The starting design is a helical minibinder of 79 residues, and its target is human Ras-related protein Rab-17. When the two are modelled together, the binder does not settle into any placement that can be trusted, so none of its side chains can be assigned a partner on the target. All structures and outcomes here are computed: a prediction of the interface decides how each variant fares, and nothing is measured in the laboratory.

The target sequence: MAQAHRTPQPRAAPSQPRVFKLVLLGSGSVGKSSLALRYVKNDFKSILPTVGCAFFTKVVDVGATSLKLEIWDTAGQEKYHSVCHLYFRGANAALLVYDITRKDSFLKAQQWLKDLEEELHPGEVLVMLVGNKTDLSQEREVTFQEGKEFADSQKLLFMETSAKLNHQVSEVFNTVAQELLQRSDEEGQALRGDAAVALNKGPARQAKCCAH

The starting design: GYEEMFELAGSVIDPALQILDQGNRRRYPLMLEILAELRRELEENREEAEEEGDEEAARRLERLIEMVEDLMEEIRRRQ

Modelled complex:
């Protein structure tokens, strides 16, 4: 006589991957679209049409959990600020991309950070600074240390990449995906009130004024 | 010119088309806001092009306005 299956069922229901919005920021010449194209399609091309399209989606596995990245690639049009700031809305993460061979692109990435922070509260969006085109190191104008120091001063993640050589490209996106999932899990725990277990861990400085 | 505006319009229109094609309804409200702001910018640029006598740019901007309005109408219809 076979015993009936002991439930517990896995929670019924939906196994839709959670969706996160990632925006790419930087001038059109820094290779931000090439980074996304390499990651999503394992291909390296210039976008031949002058119309910069990039809305990519990719399902990313992080351990046993999957998430879906919606990758929004802007055309870098800071002149049209009102449209660009709507691009940031609802973003969970941003890549600020510059070209290590062009100091002006590094300065522009710093400006994009300020623009992003005007639209979203600091800490609301996960930000990674990306120095691209390491394959052109003989023409380097921005040192690794300059990028690292700026990122550290602004509490950003930082990596250098080459979309052309496929160096560190997956690492950038996977690091962002991992961090997004971790932050989302921590928010879920806080909302569920696991505070009963954490009552003994109430540091006095938990109540930052920015929660209102 | 108006090349920066044309590039911006393309960078908005393509995601709008993909969101419609995928049926990604959670993004419809945000995309409508983006399209409305793009339309406003296109209208301002079209008026500027008309004042400058740049009739080719004005026609191209008008076609983009029409495309944006069609996209907004289609997104609203599918909500």
């Amino acid at each position: 006589m076979a015993q009936a299956h002991r439930t517990p069922q896995p929670r019924a229901a939906p196994s839709q991957p959670r969706v996160f919005k990632l925006v790419l920021l930087g001038s059109g010449s820094v290779g931000k679209s090439s980074l996304a194209l390499r990651y999503v399609k394992n291909d390296f091309k210039s976008i031949l049409p002058t119309v910069g399209c990039a809305f990519f989606t990719k399902v990313v596995d992080v351990g046993a959990t999957s998430l879906k990245l919606e990758i929004w690639d802007t055309a870098g049009q800071e002149k049209y600020h009102s449209v660009c700031h709507l691009y940031f809305r609802g973003a969970n993460a941003a890549l600020l991309v510059y070209d290590i061979t062009r100091k002006d692109s590094f300065l522009k990435a710093q400006q994009w950070l300020k623009d992003l922070e005007e639209e979203l509260h600091p800490g609301e969006v996960l930000v990674m600074l990306v120095g691209n085109k390491t394959d052109l190191s003989q023409e380097r104008e921005v040192t690794f240390q300059e990028g690292k120091e700026f990122a550290d001063s602004q509490k950003l993640l930082f990596m250098e990449t080459s979309a052309k050589l496929n160096h560190q490209v997956s690492e950038v996106f996977n690091t962002v995906a991992q961090e997004l999932l971790q932050r989302s899990d921590e928010e879920g725990q806080a909302l569920r009130g696991d505070a009963a277990v954490a009552l003994n861990k109430g540091p006095a400085r938990q109540a930052k004024c920015c929660a209102h | 010119g108006y090349e920066e505006m044309f590039e911006l319009a393309g960078s908005v229109i393509d995601p709008a088309l993909q969101i419609l094609d995928q049926g990604n309804r959670r993004r419809y409200p945000l995309m409508l806001e983006i399209l409305a702001e793009l339309r406003r910018e296109l209208e301002e640029n079209r008026e500027e092009a008309e004042e400058e006598g740049d009739e080719e740019a004005a026609r191209r901007l008008e076609r983009l306005i029409e495309m944006v309005e069609d996209l907004m109408e289609e997104i609203r219809r599918r909500q």

Binder residues are referred to by position, and a letter joined to a number always means a target residue. Each variant is made from, and compared with, the working design, which is the best one so far.

The first change is M to L at position 5, in the binder's first helix, where the methionine has no known partner. The swap is predicted to be harmless but brings no gain, and it is not kept. Leucine is a branched hydrophobic residue of similar size, and the binder's placement is as uncertain as before.

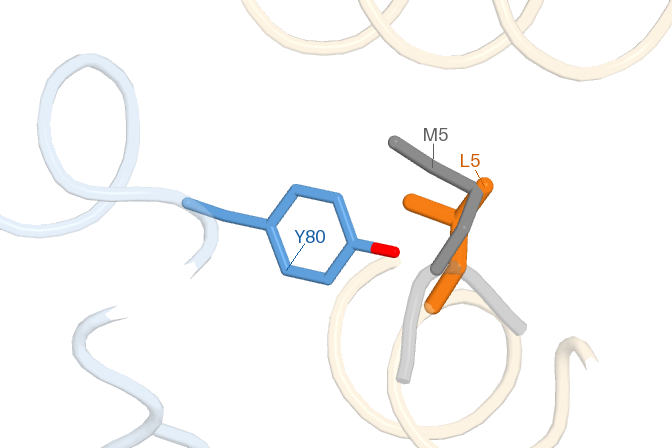
M to L at position 5, with the old side chain in gray, the new one in orange and the target's Y80 in blue. Throughout, dashed lines are the polar contacts of just the one model drawn; the discussion ignores those that don't recur across predictions.

The next variant repeats M to L at position 5 and adds E to I at position 7, also in the first helix and without a known partner. The modelled interaction gets weaker, and the variant is dropped. Since the leucine alone makes little difference, suspicion falls on the exchange of a charged side chain for a hydrophobic one, though there are no reliable contacts to show why.

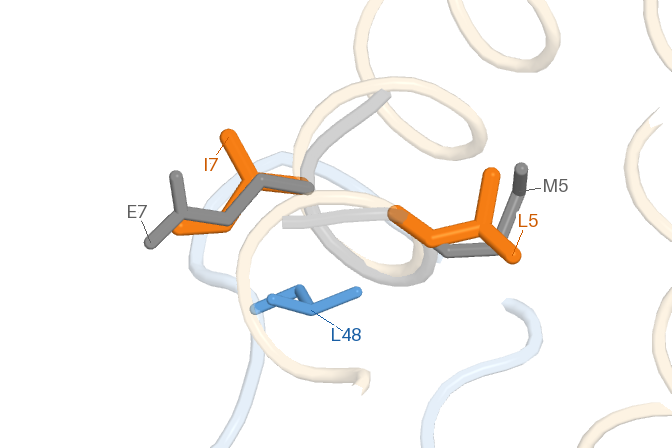
E to I at position 7 and M to L at position 5, with the target's L48 and the old binder superimposed on the new pose.

Q to I at position 22, in the first helix, comes with E to S at position 41, in the second. Neither original residue has a defined contact. This variant is predicted to bind worse and is set aside. It still lacks a dependable placement, so the cause is unknown.

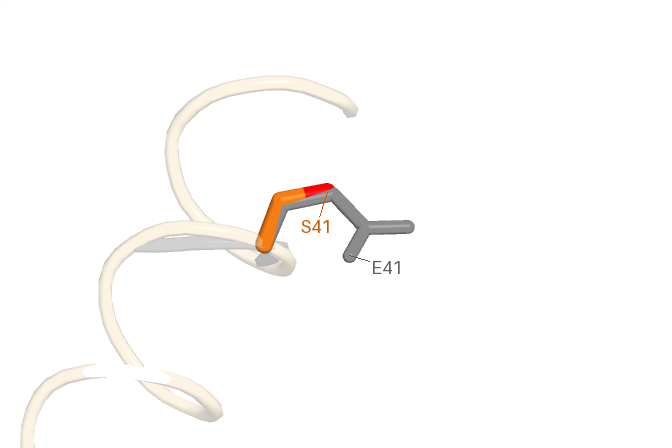
E to S at position 41, with the old binder overlaid on the new pose and no target residue near enough to draw.

M to L at position 5 is now paired with L to Q at position 30, a second-helix leucine whose partners are likewise unknown. The modelled interaction stays about the same, and the starting design remains the working design. With the binder still unplaced, this tolerance of a polar side chain says little about what position 30 would need in a formed interface.

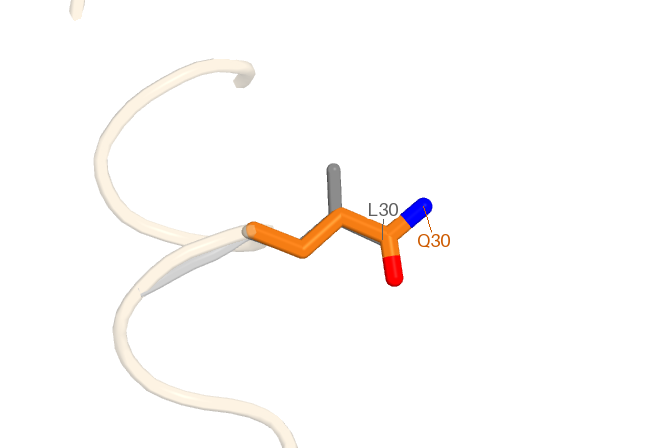
L to Q at position 30, with the old binder superimposed on the new pose and no target residue within drawing range.

Another variant changes D to N at position 14 and Q to T at position 18, a turn apart on the first helix and neither with an established contact. Together they are predicted to be harmful, and the pair is discarded. One removes a charge and the other shortens a polar side chain, but the model is too uncertain to implicate either.

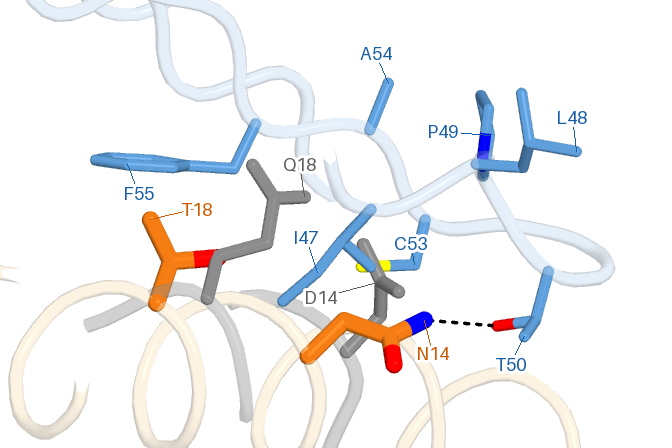
D to N at position 14 and Q to T at position 18, with target residues including I47, L48, C53, A54 and F55.

Next come M to F at position 5 and V to M at position 12, again first-helix sites without assigned partners. The modelled interface deteriorates, so neither is kept. Both add hydrophobic bulk, yet no credible placement emerges that could explain the loss.

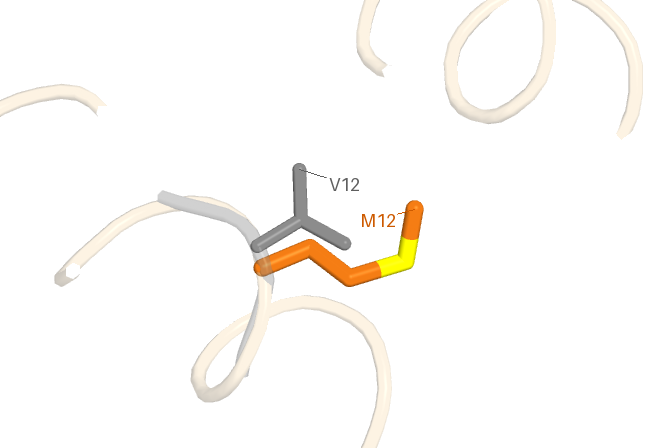
V to M at position 12, with the old binder overlaid on the new pose and no target residue close enough to show.

D to N at position 14 returns, this time with R to N at position 27 in the second helix. Neither charged residue has a known partner. The variant is predicted to bind better and becomes the working design.

The binder now has a definite placement, with its first two helices against the target. The asparagine at position 14 hydrogen-bonds to the backbone of the target's G52, and the one at position 27 to E70. A plausible reading is that these sites suit short, neutral amides, which can both donate and accept hydrogen bonds. Neither change is tested alone, and the earlier pairing shows that asparagine at position 14 does not guarantee a gain.

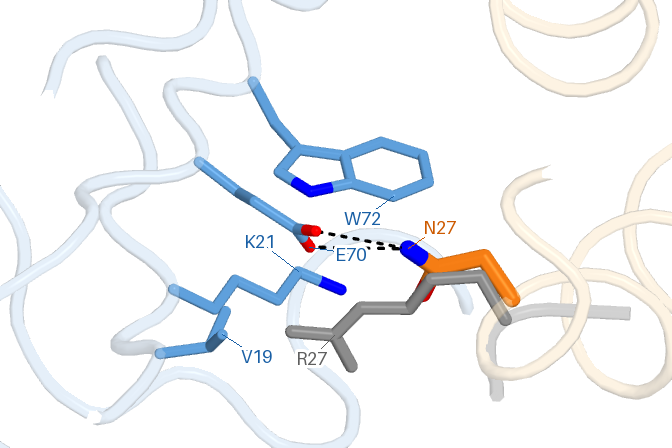
R to N at position 27, with the target's V19, K21, E70 and W72.

Three changes follow together: E to D at position 4, R to H at position 26 and N to E at position 45. Beforehand, position 4 only grazes the target's Q77, K79 and Y80, the arginine rests against V19, and the asparagine hydrogen-bonds to Y80. The modelled interface improves slightly, and all three are carried forward.

Positions 4 and 45 keep their contacts, while the histidine forms a hydrogen bond to E70. Elsewhere, position 11 comes against C53 and position 12 eases away from Y87. The added bond to E70 may account for the small gain, but its contribution is not isolated.

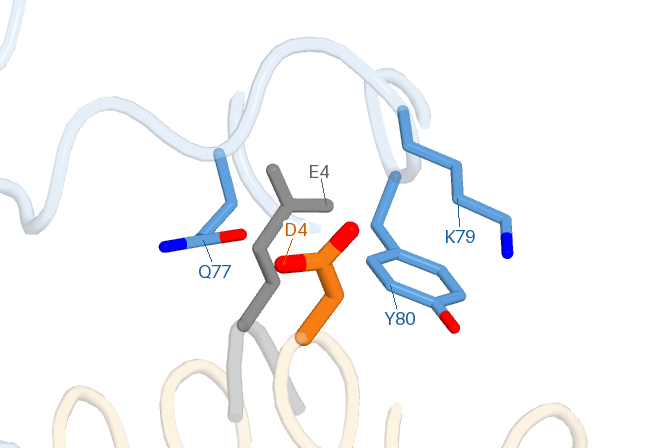
E to D at position 4, with the target's Q77, K79 and Y80.

Consider Q to K at position 18 together with N to W at position 27. The glutamine lies against the target's F55 and hydrogen-bonds to its backbone, while the asparagine bonds to E70 and touches W72. The modelled interaction gets far weaker, and the variant is rejected. The binder no longer has a reliable placement. Both amides probably help to locate it, and a charged lysine and a bulky tryptophan would struggle to reproduce their bonding geometry, although either change could be the main cause.

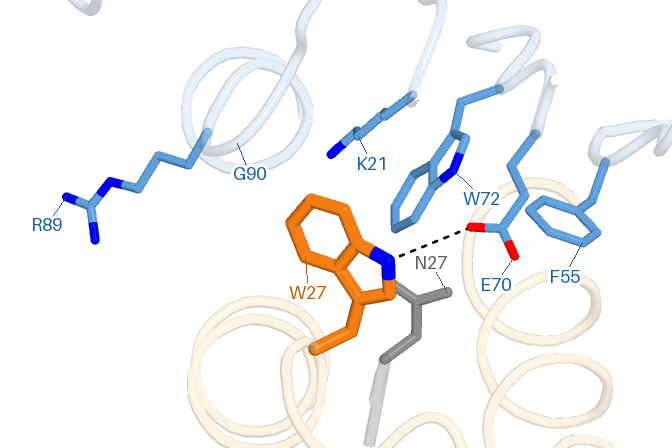
N to W at position 27, with target residues including K21, F55, E70, W72 and R89.

A single change, Q to M at position 22, replaces a glutamine that sits against the target's F55. It is predicted to be helpful and joins the working design. Methionine keeps the contact with F55 and also reaches T57. The glutamine made no hydrogen bond to the target here, so a flexible nonpolar chain of similar length is probably a better cover for the aromatic ring.

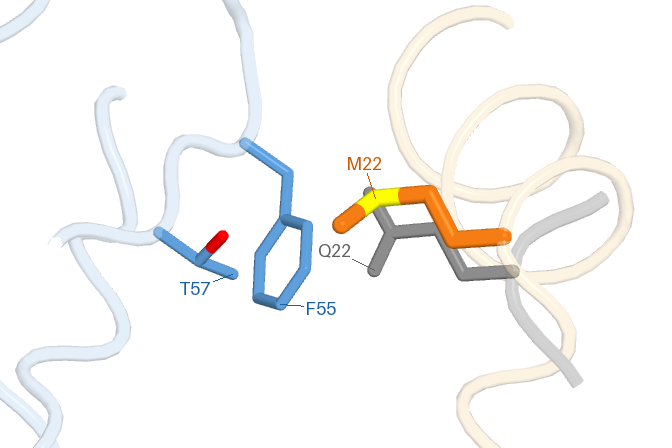
Q to M at position 22, with the target's F55 and T57.

L to A at position 8 is combined with E to F at position 41. The leucine nestles among the target's Q77, Y80 and V83, and the glutamate leans on Y80 while hydrogen-bonding to S82. The result is predicted to bind slightly worse and is not adopted.

Alanine touches only Y80, and phenylalanine meets S82 and V83 without the hydrogen bond. The bonds from position 7 to Q77 and from position 37 to S82 also disappear. New contacts, including backbone hydrogen bonds from position 5 to Y80 and from position 11 to Q77, may partly compensate and keep the loss small.

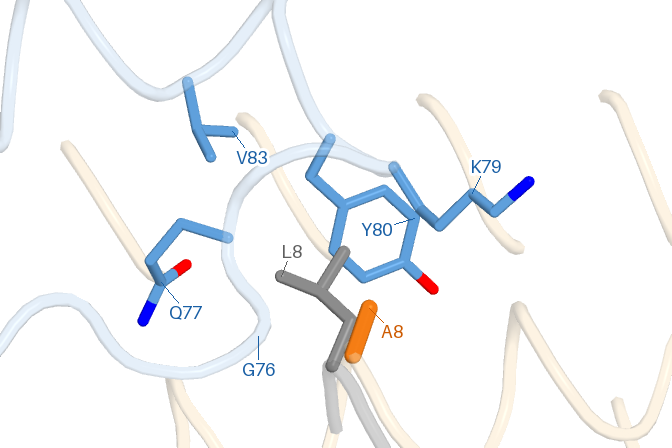
L to A at position 8, with the target's G76, Q77, K79, Y80 and V83.

The following variant has S to V at position 11 and L to Q at position 38. The serine contacts the target's A75 and makes a backbone hydrogen bond to Y87, while the leucine just brushes V83. The modelled interface deteriorates sharply, leaving the working design as it was.

Valine keeps the backbone bond but lies against Y80 instead of A75, and glutamine presses on Y80 and V83. Along the first helix, position 5 loses Y80, positions 7 and 8 lose Q77, and position 7 forms a salt bridge with K79. The branched valine may displace the helix, or the polar glutamine may sit poorly against hydrophobic V83; this variant cannot separate the two.

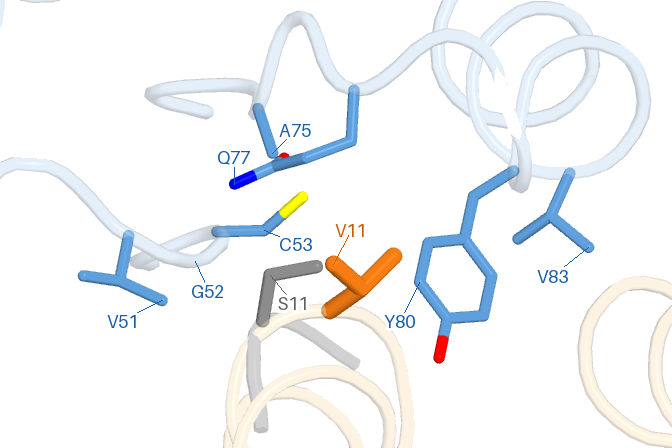
S to V at position 11, with target residues including C53, A75, Q77, Y80 and V83.

Now take E to T at position 7 with V to I at position 12. The glutamate hydrogen-bonds to the target's Q77, and the valine makes only glancing contact with V83 and Y87. This combination is predicted to be harmful and is left behind.

Isoleucine does fit more closely against V83 and Y87, but threonine gives up the bond to Q77 and scarcely reaches A75. Position 11 trades A75 for a bond to Q77, position 30 gains L86 as position 37 loses it, and position 41 loses its bond to S82. The added contacts apparently do not make up for those disturbed.

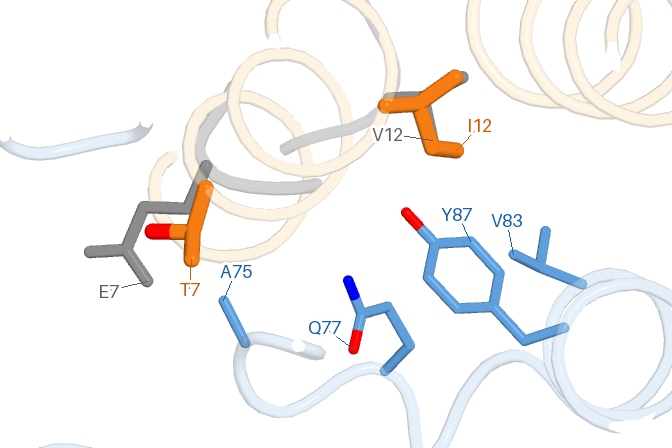
V to I at position 12 and E to T at position 7, with the target's A75, Q77, V83 and Y87.

M to D at position 5 replaces a methionine that now rests on the target's Y80. The modelled interaction gets weaker, so methionine stays. Aspartate forms a salt bridge with K79 and a hydrogen bond to Y80, but position 4 loses the salt bridge it has by now formed with K79, and positions 7 and 8 lose Q77. The new charge pair thus seems only to replace an existing one, at the cost of nonpolar packing on the tyrosine. A new bond has to be weighed against what it displaces.

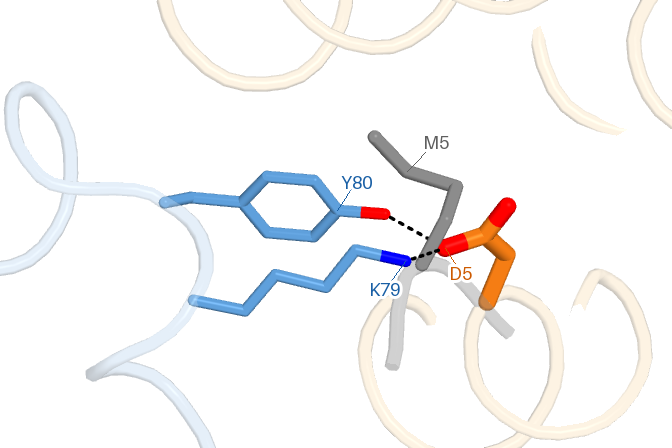
M to D at position 5, with the target's K79 and Y80.

On the second helix, E to N at position 37 accompanies L to K at position 38. The glutamate hydrogen-bonds to the target's S82 and lies along S82 and L86, while the leucine is in faint contact with V83. This variant is predicted to bind far worse and is dropped. No trustworthy placement survives. Asparagine may be too short to stand in for glutamate. Also, both variants that make position 38 polar or charged fare very badly, hinting that the leucine matters more than its light contact suggests, perhaps by supporting the binder's own fold.

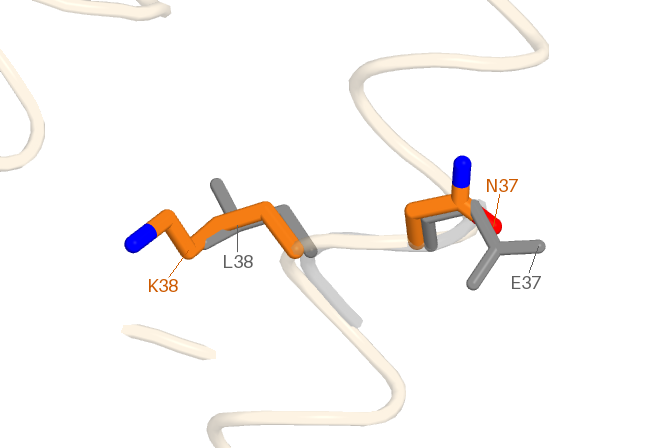
E to N at position 37 and L to K at position 38, with the old binder superimposed on the new pose and no target residue near enough to draw.

On the first helix, E to Q at position 7 accompanies P to T at position 15. The glutamate hydrogen-bonds to the target's Q77, and the proline sits against A54. The modelled interaction gets stronger, and both changes are kept.

Glutamine preserves the bond to Q77 without the charge. Threonine lies against W72 and hydrogen-bonds to Y87, and position 30 gains contact with L86. The new contacts offer a likely explanation, and removing a proline may also let the helix form more regularly, but the credit belongs to the pair.

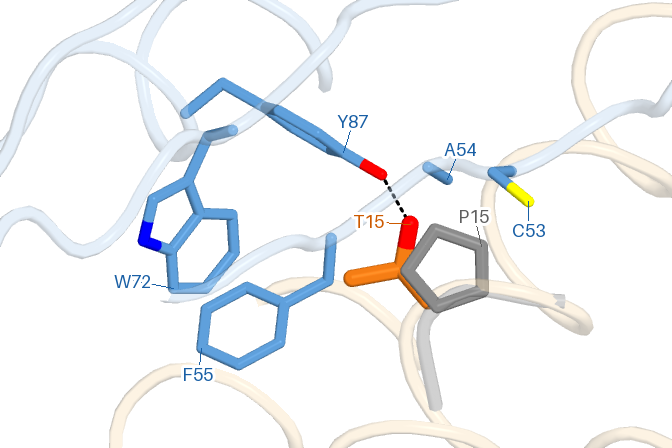
P to T at position 15, with the target's C53, A54, F55, W72 and Y87.

This working design is the best overall. It has a confidently modelled interface and is predicted to bind far better than the start. It carries E to D at position 4, E to Q at 7, D to N at 14, P to T at 15, Q to M at 22, R to H at 26, R to N at 27 and N to E at 45.

The final design: GYEDMFQLAGSVINTALQILDMGNRHNYPLMLEILAELRRELEEEREEAEEEGDEEAARRLERLIEMVEDLMEEIRRRQ

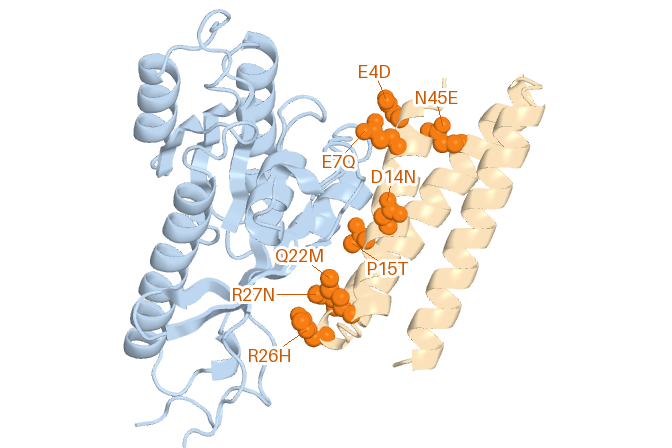
The whole final complex, with the target in pale blue, the binder in pale orange and the side chains that differ from the start as orange spheres.

Against Rab-17, the predictions favor two helices that cover a hydrophobic surface and surround it with hydrogen bonds. Nonpolar side chains do most of the covering: methionine at position 5 and leucine at 8 on the target's Y80, valine at 12 on Y87, isoleucine at 19 and methionine at 22 on F55, and leucine at 30 and isoleucine at 34 on W72 and L86. Single changes support the choices at positions 5 and 22, while the rest is inferred from contacts and combined changes.

For the hydrogen bonds, the models favor neutral polar side chains of suitable reach: glutamine at position 7 for Q77, asparagine at 14 and glutamine at 18 for the backbone of G52, A54 and F55, and threonine at 15 for Y87. Asparagines at positions 24 and 27 and histidine at 26 gather around E70. Further along the second helix, glutamates serve at position 33 for R89, at 37 and 41 for S82, and at 45 for Y80.

The predictions argue against aspartate at position 5. Less certainly, because the changes came in pairs, they also argue against replacing the amides at 18 and 27 with charged or bulky residues, putting isoleucine or threonine at 7, enlarging the serine at 11, shortening the glutamate at 37, or making position 38 polar.